# A nanobody against competence protein ComFB

The target is competence protein ComFB from Bacillaceae.

Target sequence: MIVNAMERIMKDLLDEYQNRLQLTCTCNECLDDILALTLNKTEPRYVTKEEKIMFIKAEFVDKQEMTSLLVKLAECAKIVSDRPLCQKQQKRNDSNHLSYL

Starting nanobody, numbered sequentially along the chain: DVQLVESGGGLVQPGGSLRLSCAASGRTFSIFAMGWFRQAPGKAREFVVAISRNGSTNDAVSLEGRFTISRDNAKNTVYLQINSLRPEDTAVYYCASVLDILVDDLTDESNYDYWGQGTLVTVSS

Predicted complex (target, then binder):
């Protein structure tokens, strides 16, 4: 079975930096939105064995490569944090939201 | 991939004021911390002032509050207001930036990834 190594790599980065990203909502729906947006801006790295993910991770020991990933992550985190689309945030914001549509 | 361009330098009289600008392009400006550094002739580059993405500022104590940083995220621009100019403020002033989440110490120039080419401020003798 093939896996995209960047899914695990980016999930781990989001978990590591979550408290520094100034997120307005940390529910699973918002975290998944951030991850999806970031992965869609990231070139996929497919491997056929899960243990090969570590070889892909080794590329990001280089500061320039890691910084490139973290910039993408922070940009996507800002997009979601500026306008959360989760049901929890929309219901709280939408208590008198007759003009939403 | 971040590009920084300083402007507003020039010749000024002692006791005067000057506002430097630094225009940023290439990436989302609002996620970066910004800093100003200066280098006088024959001296090491030194920290002047920095501003985090949330607007918190950190300035060099030795400059006695004469240097004020501000940012305008809508214009992708950071400013340096310099008041009560002295001849020892004569230097090339550099704008720098770094992804805020990567660093805890904005006073250390080695932490900054992106730099402008500098703008010269000369305070007349």
């Amino acid at each position: 079975m093939i896996v995209n190594a960047m899914e695990r790599i980016m999930k781990d980065l989001l978990d590591e930096y979550q408290n520094r990203l100034q997120l307005t909502c940390t529910c699973n729906e918002c975290l998944d939105d951030i991850l999806a947006l970031t992965l869609n801006k990231t070139e996929p790295r497919y491997v056929t064995k899960e243990e090969k993910i570590m070889f892909i991770k080794a590329e990001f020991v280089d500061k320039q490569e890691m910084t490139s990933l973290l910039v993408k992550l922070a940009e996507c985190a800002k997009i979601v944090s500026d306008r959360p689309l989760c049901q929890k945030q929309q219901k709280r914001n939408d208590s008198n939201h007759l003009s939403y549509l | 991939d971040v590009q920084l361009v300083e402007s507003g330098g020039g010749l000024v009289q002692p006791g005067g004021s000057l506002r430097l600008s630094c225009a940023a392009s290439g990436r989302t400006f609002s996620i970066f911390a910004m800093g100003w550094f200066r280098q006088a002739p024959g001296k090491a580059r030194e920290f002047v002032v920095a501003i985090s993405r949330n607007g918190s500022t950190n300035d060099a104590v030795s400059l006695e509050g004469r240097f004020t940083i501000s940012r305008d995220n809508a214009k992708n621009t950071v400013y340096l207001q310099i008041n009560s100019l002295r001849p020892e403020d004569t230097a090339v002033y550099y704008c720098a930036s770094v992804l805020d989440i990567l660093v805890d110490d904005l006073t250390d120039e080695s932490n900054y990834d992106y730099w402008g080419q500098g703008t010269l401020v000369t305070v007349s003798s």

All structures and binding effects described here come from computation rather than experiment.

## CDR2 and the far end of CDR3

The first variant changes the binder's serine 56 to glycine, in CDR2, and is predicted to strengthen binding. Neither residue makes steady contact with the target, so the contacts do not explain the gain. The variant becomes the parent, the design on which further edits are made.

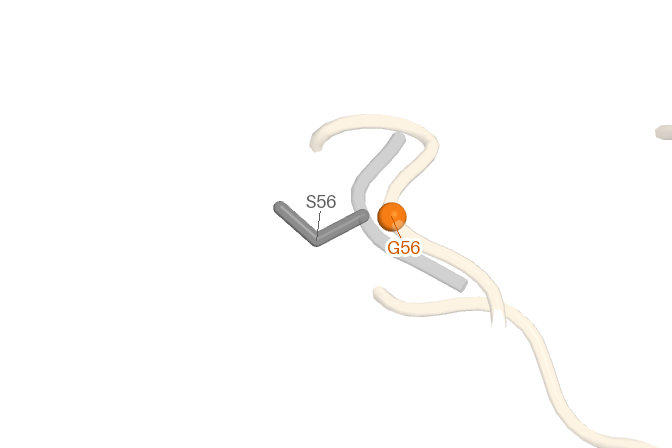
Serine 56 to glycine, with no target residue near enough to draw; close-ups show old side chains in gray, new ones in orange and target residues in blue. Each close-up shows one of several predicted models, with close polar atoms joined by dashes; the text follows the consensus of the predictions, so the two can differ.

Changing aspartate 113 to tryptophan, in CDR3, is predicted to weaken binding greatly. The aspartate forms a salt bridge with the target's Lys63, which a neutral indole cannot reproduce. The variant has no reliable modelled pose, however, so the cause is uncertain. The parent stays.

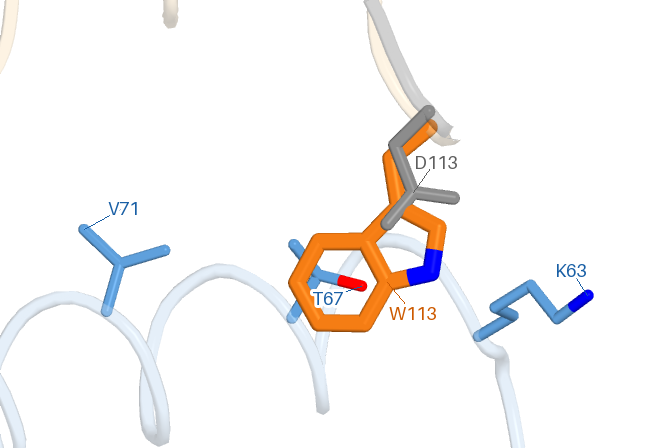
Aspartate 113 to tryptophan, beside target Lys63, Thr67 and Val71.

For arginine 53 to tryptophan, in CDR2, the predicted effect is strongly negative. The flexible arginine rests against Gln22, in a target loop. A rigid ring may be harder to accommodate, but no dependable pose emerges to show this, and the edit is dropped.

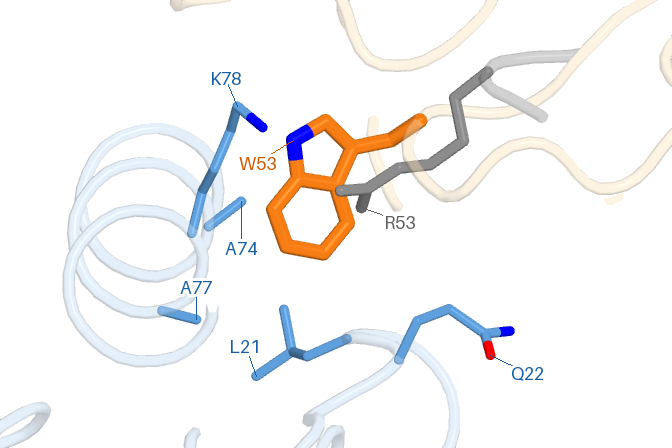
Arginine 53 to tryptophan, near target Leu21, Gln22 and Ala74.

## The loops around the target's helical surface

The next variant pairs isoleucine 31 to phenylalanine, in CDR1, with aspartate 113 to tryptophan, and its predicted effect is positive. Ile31 lies against the target's Ala74, Glu75 and Lys78; Phe31 keeps the first two contacts. Trp113 trades the salt bridge for packing against target Lys63 and Met66, whose long side chains offer a ring nonpolar surface. The binder's Asp1 and Val2 also reach target Gln64, while its Thr28 loses a backbone hydrogen bond to target Glu75.

Tryptophan 113 alone was unfavorable, so its effect evidently depends on context. Phe31 is not tested alone, and the gain belongs to the pair. Both edits enter the parent.

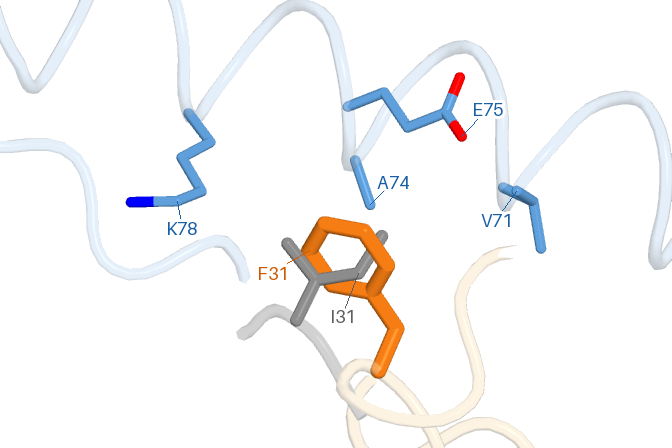
Isoleucine 31 to phenylalanine, with target Val71, Ala74, Glu75 and Lys78.

On this new parent, arginine 53 to tryptophan is predicted to weaken binding. The arginine now only grazes target Gln22, whereas the tryptophan packs against it. Elsewhere, the binder's Asp100 gains a backbone hydrogen bond to target Arg20, and its Thr28 loses packing with target Glu75. Added contact brings no net benefit here, and Arg53 stays.

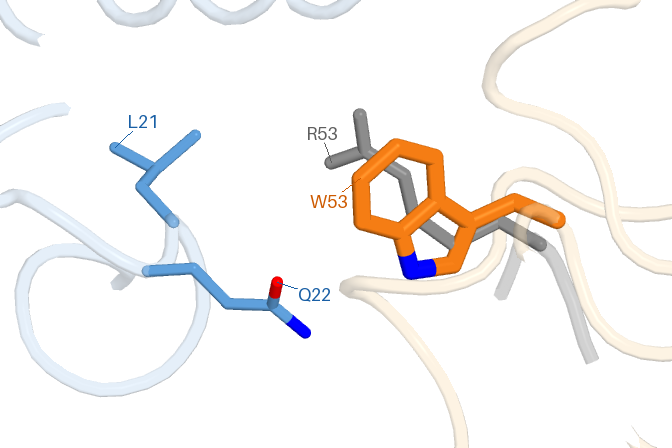
Arginine 53 to tryptophan, beside target Leu21 and Gln22.

Phenylalanine 31 to arginine has a negative predicted effect. Of the ring's two target partners, Ala74 and Glu75, arginine keeps only Ala74 and forms no salt bridge with the glutamate. The binder's Phe32 and Ile101 also lose contact with target Thr67 and Tyr17, respectively. This site seems to value nonpolar packing over complementary charge, and Phe31 is retained.

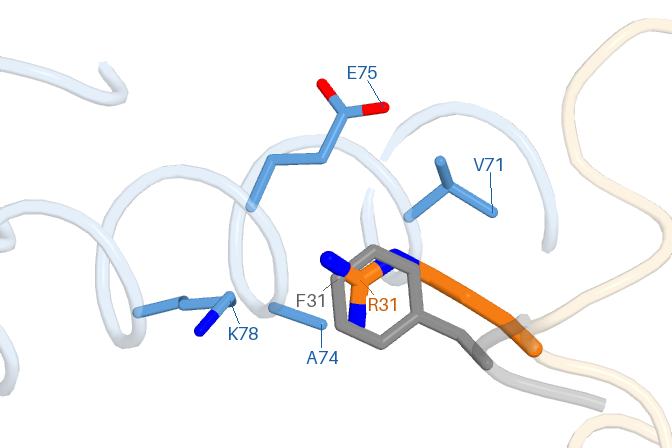
Phenylalanine 31 to arginine, facing target Ala74, Glu75 and Lys78.

Two CDR3 edits together, leucine 99 to valine and tryptophan 113 to glutamate, are predicted to weaken binding sharply. In the parent, Leu99 covers target Thr67, Leu70 and Val71, while Trp113 covers target Lys63 and Met66. Valine has less reach, and glutamate replaces a broad ring with a charge. With two edits and no trustworthy pose, the loss cannot be apportioned. Neither is kept.

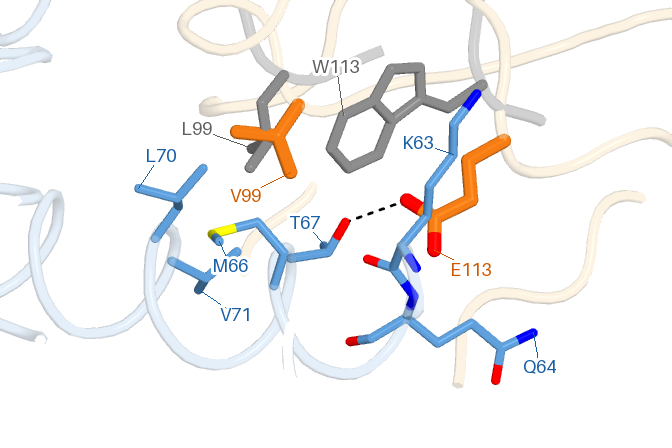
Leucine 99 to valine and tryptophan 113 to glutamate, along target Lys63, Met66, Thr67, Leu70 and Val71.

With phenylalanine 31 to lysine, the predicted effect is large and negative. Lysine touches target Val71 and Glu75 but leaves Ala74 and, like arginine, makes no salt bridge. The binder's Ile101 also loses packing with target Tyr17 and Arg20. Both basic replacements thus disturb distant contacts, suggesting that the ring helps seat the binder. The parent is unchanged.

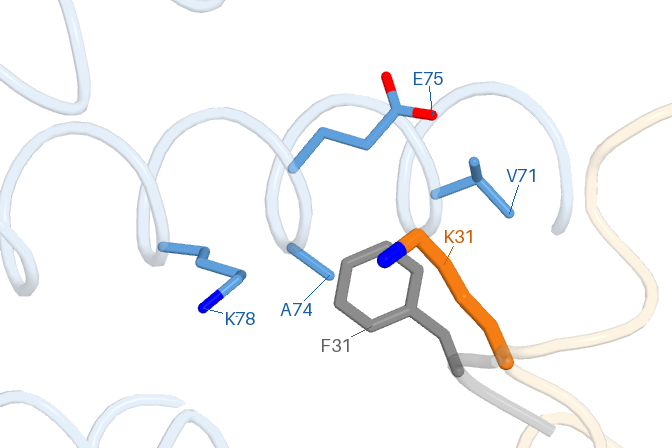
Phenylalanine 31 to lysine, near target Val71, Ala74 and Glu75.

## The Gln22 edge and the patch around Lys63

Combining arginine 53 to tyrosine with aspartate 100 to isoleucine, in CDR3, leaves predicted binding about the same. Tyr53 only brushes target Gln22, as arginine does, and neither residue at position 100 holds a steady contact. The edits appear to add little to the interface, though opposing effects could cancel. They are not carried forward.

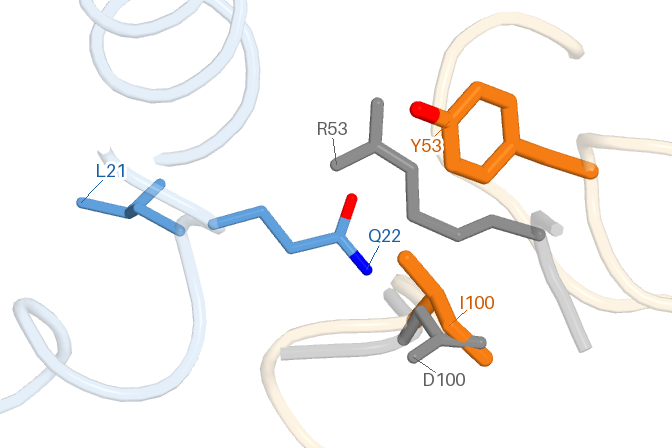
Arginine 53 to tyrosine and aspartate 100 to isoleucine, near target Leu21 and Gln22.

Arginine 53 to serine, together with tryptophan 113 to tyrosine, is predicted to weaken binding substantially. Serine gives up the faint contact with target Gln22, and Tyr113 keeps target Lys63 but loses Met66. The binder's Val2 and Tyr114 also lose hydrogen bonds to target Gln64 and Lys63, respectively. This variant cannot separate the two edits, and both are discarded.

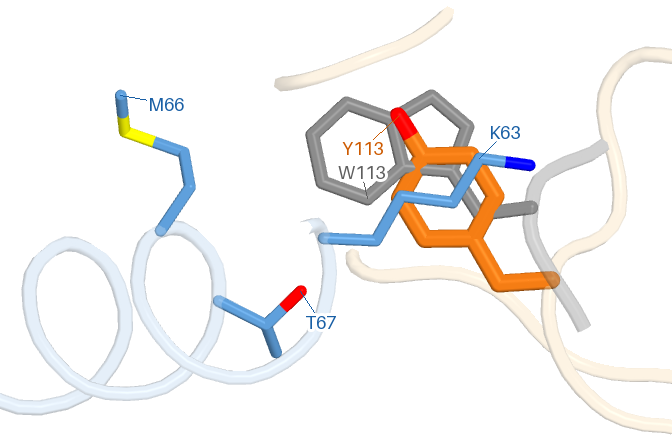
Tryptophan 113 to tyrosine, with target Lys63, Met66 and Thr67.

## CDR3 and its neighbors on the target

The predicted effect of leucine 102 to glutamine is strongly negative. Leucine packs against target Tyr17 and Leu70. Glutamine keeps Leu70 and forms a hydrogen bond with target Thr67, but abandons Tyr17, and the binder's first two residues lose their contacts with target Gln64. A polar amide probably compensates poorly for leucine on this hydrophobic patch, so Leu102 remains.

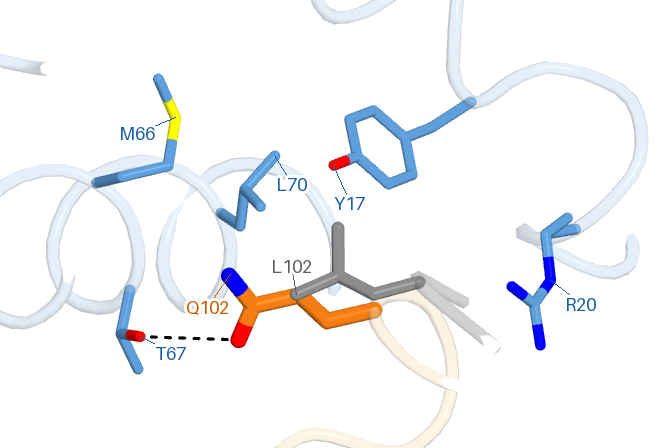
Leucine 102 to glutamine, among target Tyr17, Thr67 and Leu70.

Made alone, tryptophan 113 to tyrosine is predicted to weaken binding greatly. The smaller ring again touches target Lys63 without Met66, and the binder's N-terminus loses its contacts with target Gln64. This edit therefore suffices for a large loss without Ser53. The indole's wider span seems important in this parent, which keeps Trp113.

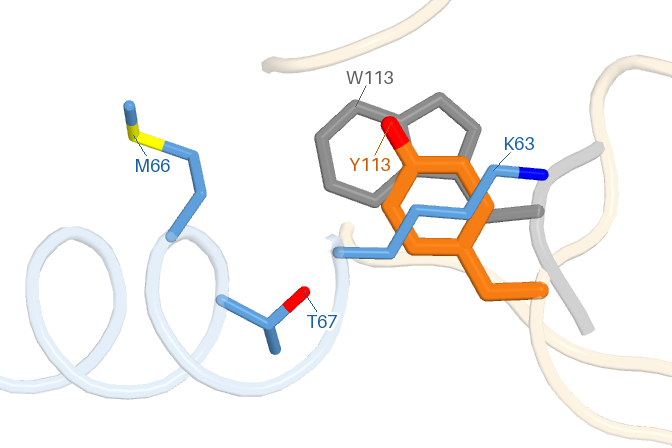
Tryptophan 113 to tyrosine as a single edit, beside target Lys63, Met66 and Thr67.

Leucine 99 to tyrosine also has a large negative predicted effect, and is set aside. Leucine fits against Thr67, Leu70 and Val71 on the target helix, whereas the variant yields no reliable pose. Together with the earlier valine variant, this hints at a site selective for shape, although that variant carried a second edit.

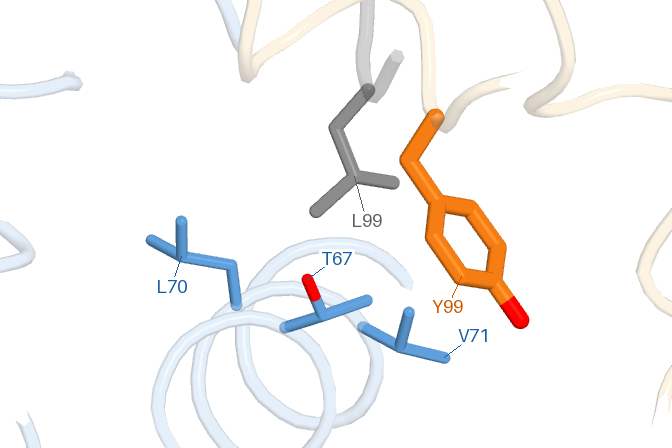
Leucine 99 to tyrosine, facing target Thr67, Leu70 and Val71.

Changing aspartate 100 to phenylalanine is predicted to strengthen binding. Aspartate has no steady partner, while the ring packs against target Gln22 and Ala74, linking the loop and helix. The binder's Arg53 gains a hydrogen bond to that glutamine, although its Thr28 and Leu99 lose some packing. Isoleucine, tried alongside Tyr53, made no steady contact here, so the ring's reach probably matters beyond its hydrophobicity. This variant becomes the parent.

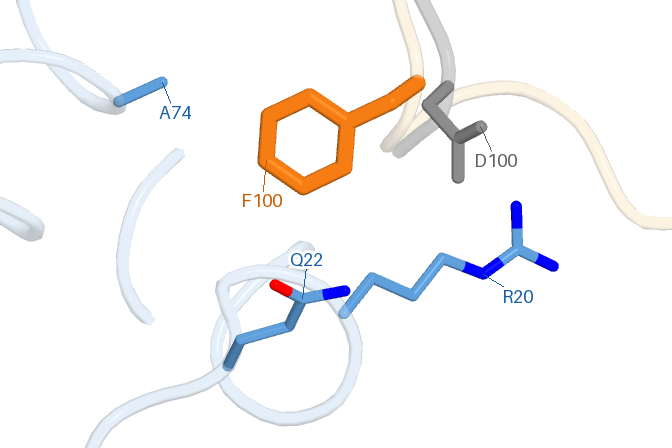
Aspartate 100 to phenylalanine, with target Arg20, Gln22 and Ala74.

Aspartate 104 to glutamine makes no appreciable difference to predicted binding. A salt bridge with target Arg20 gives way to packing against the same residue. The charge pair may contribute little overall, as is common where water competes for the charges. The parent keeps Asp104.

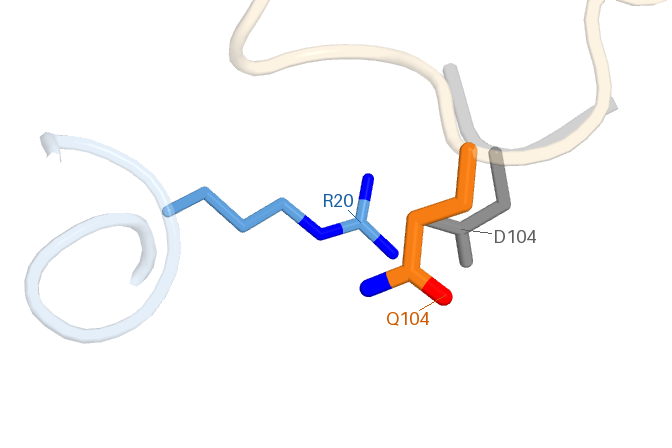
Aspartate 104 to glutamine, beside target Arg20.

For tyrosine 114 to arginine, the predicted effect is sharply negative. Tyrosine packs against target Lys63, Gln64 and Thr67, and forms hydrogen bonds with Thr67 and the Lys63 backbone. Arginine offers just a hydrogen bond to Gln64, which the binder's N-terminus no longer contacts. Losing both ring packing and well-placed polar bonds plausibly explains the result, and Tyr114 stays.

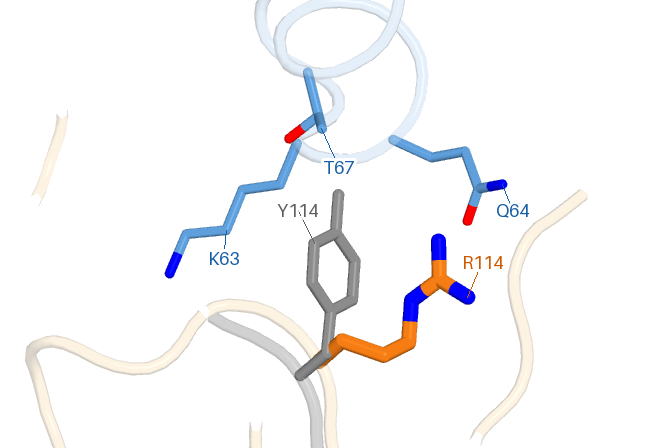
Tyrosine 114 to arginine, with target Lys63, Gln64 and Thr67.

## The complete interface

The best design carries Phe31, Gly56, Phe100 and Trp113. It has a confidently modelled interface and is predicted to bind far more strongly than the starting nanobody.

Final sequence: DVQLVESGGGLVQPGGSLRLSCAASGRTFSFFAMGWFRQAPGKAREFVVAISRNGGTNDAVSLEGRFTISRDNAKNTVYLQINSLRPEDTAVYYCASVLFILVDDLTDESNYWYWGQGTLVTVSS

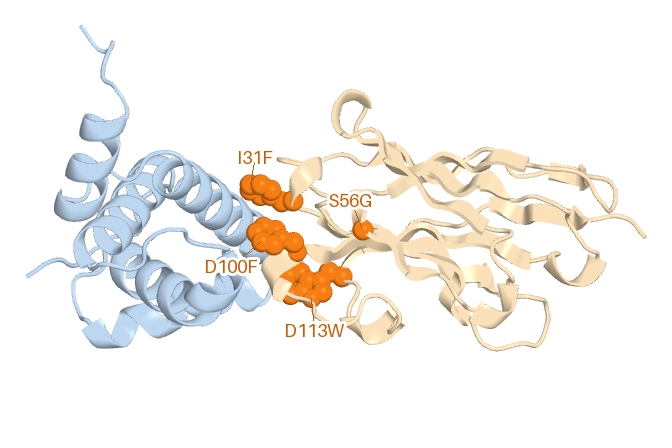
The final complex, with the target in pale blue, the binder in pale orange and side chains that differ from the start as orange spheres.

The predictions favor a nonpolar center, with the binder's Leu99, Ile101 and Leu102 covering the target's Tyr17, Leu21, Leu70 and Val71. Around it they favor aromatic side chains: Phe31 against target Ala74 and Glu75, Phe100 between target Gln22 and Ala74, and Tyr114 packing and hydrogen bonding at target Lys63 and Thr67. Trp113 suits target Lys63 and Met66, but is favorable only in designs that also carry Phe31.

Away from the target, glycine is preferred to serine at binder position 56, and position 104 tolerates losing its charge. The predictions advise against a basic residue at 31 or 114, tryptophan at 53, tyrosine at 99 or 113, and glutamine at 102. Overall, they favor well-fitted packing over exchanging it for a charge or a lone hydrogen bond.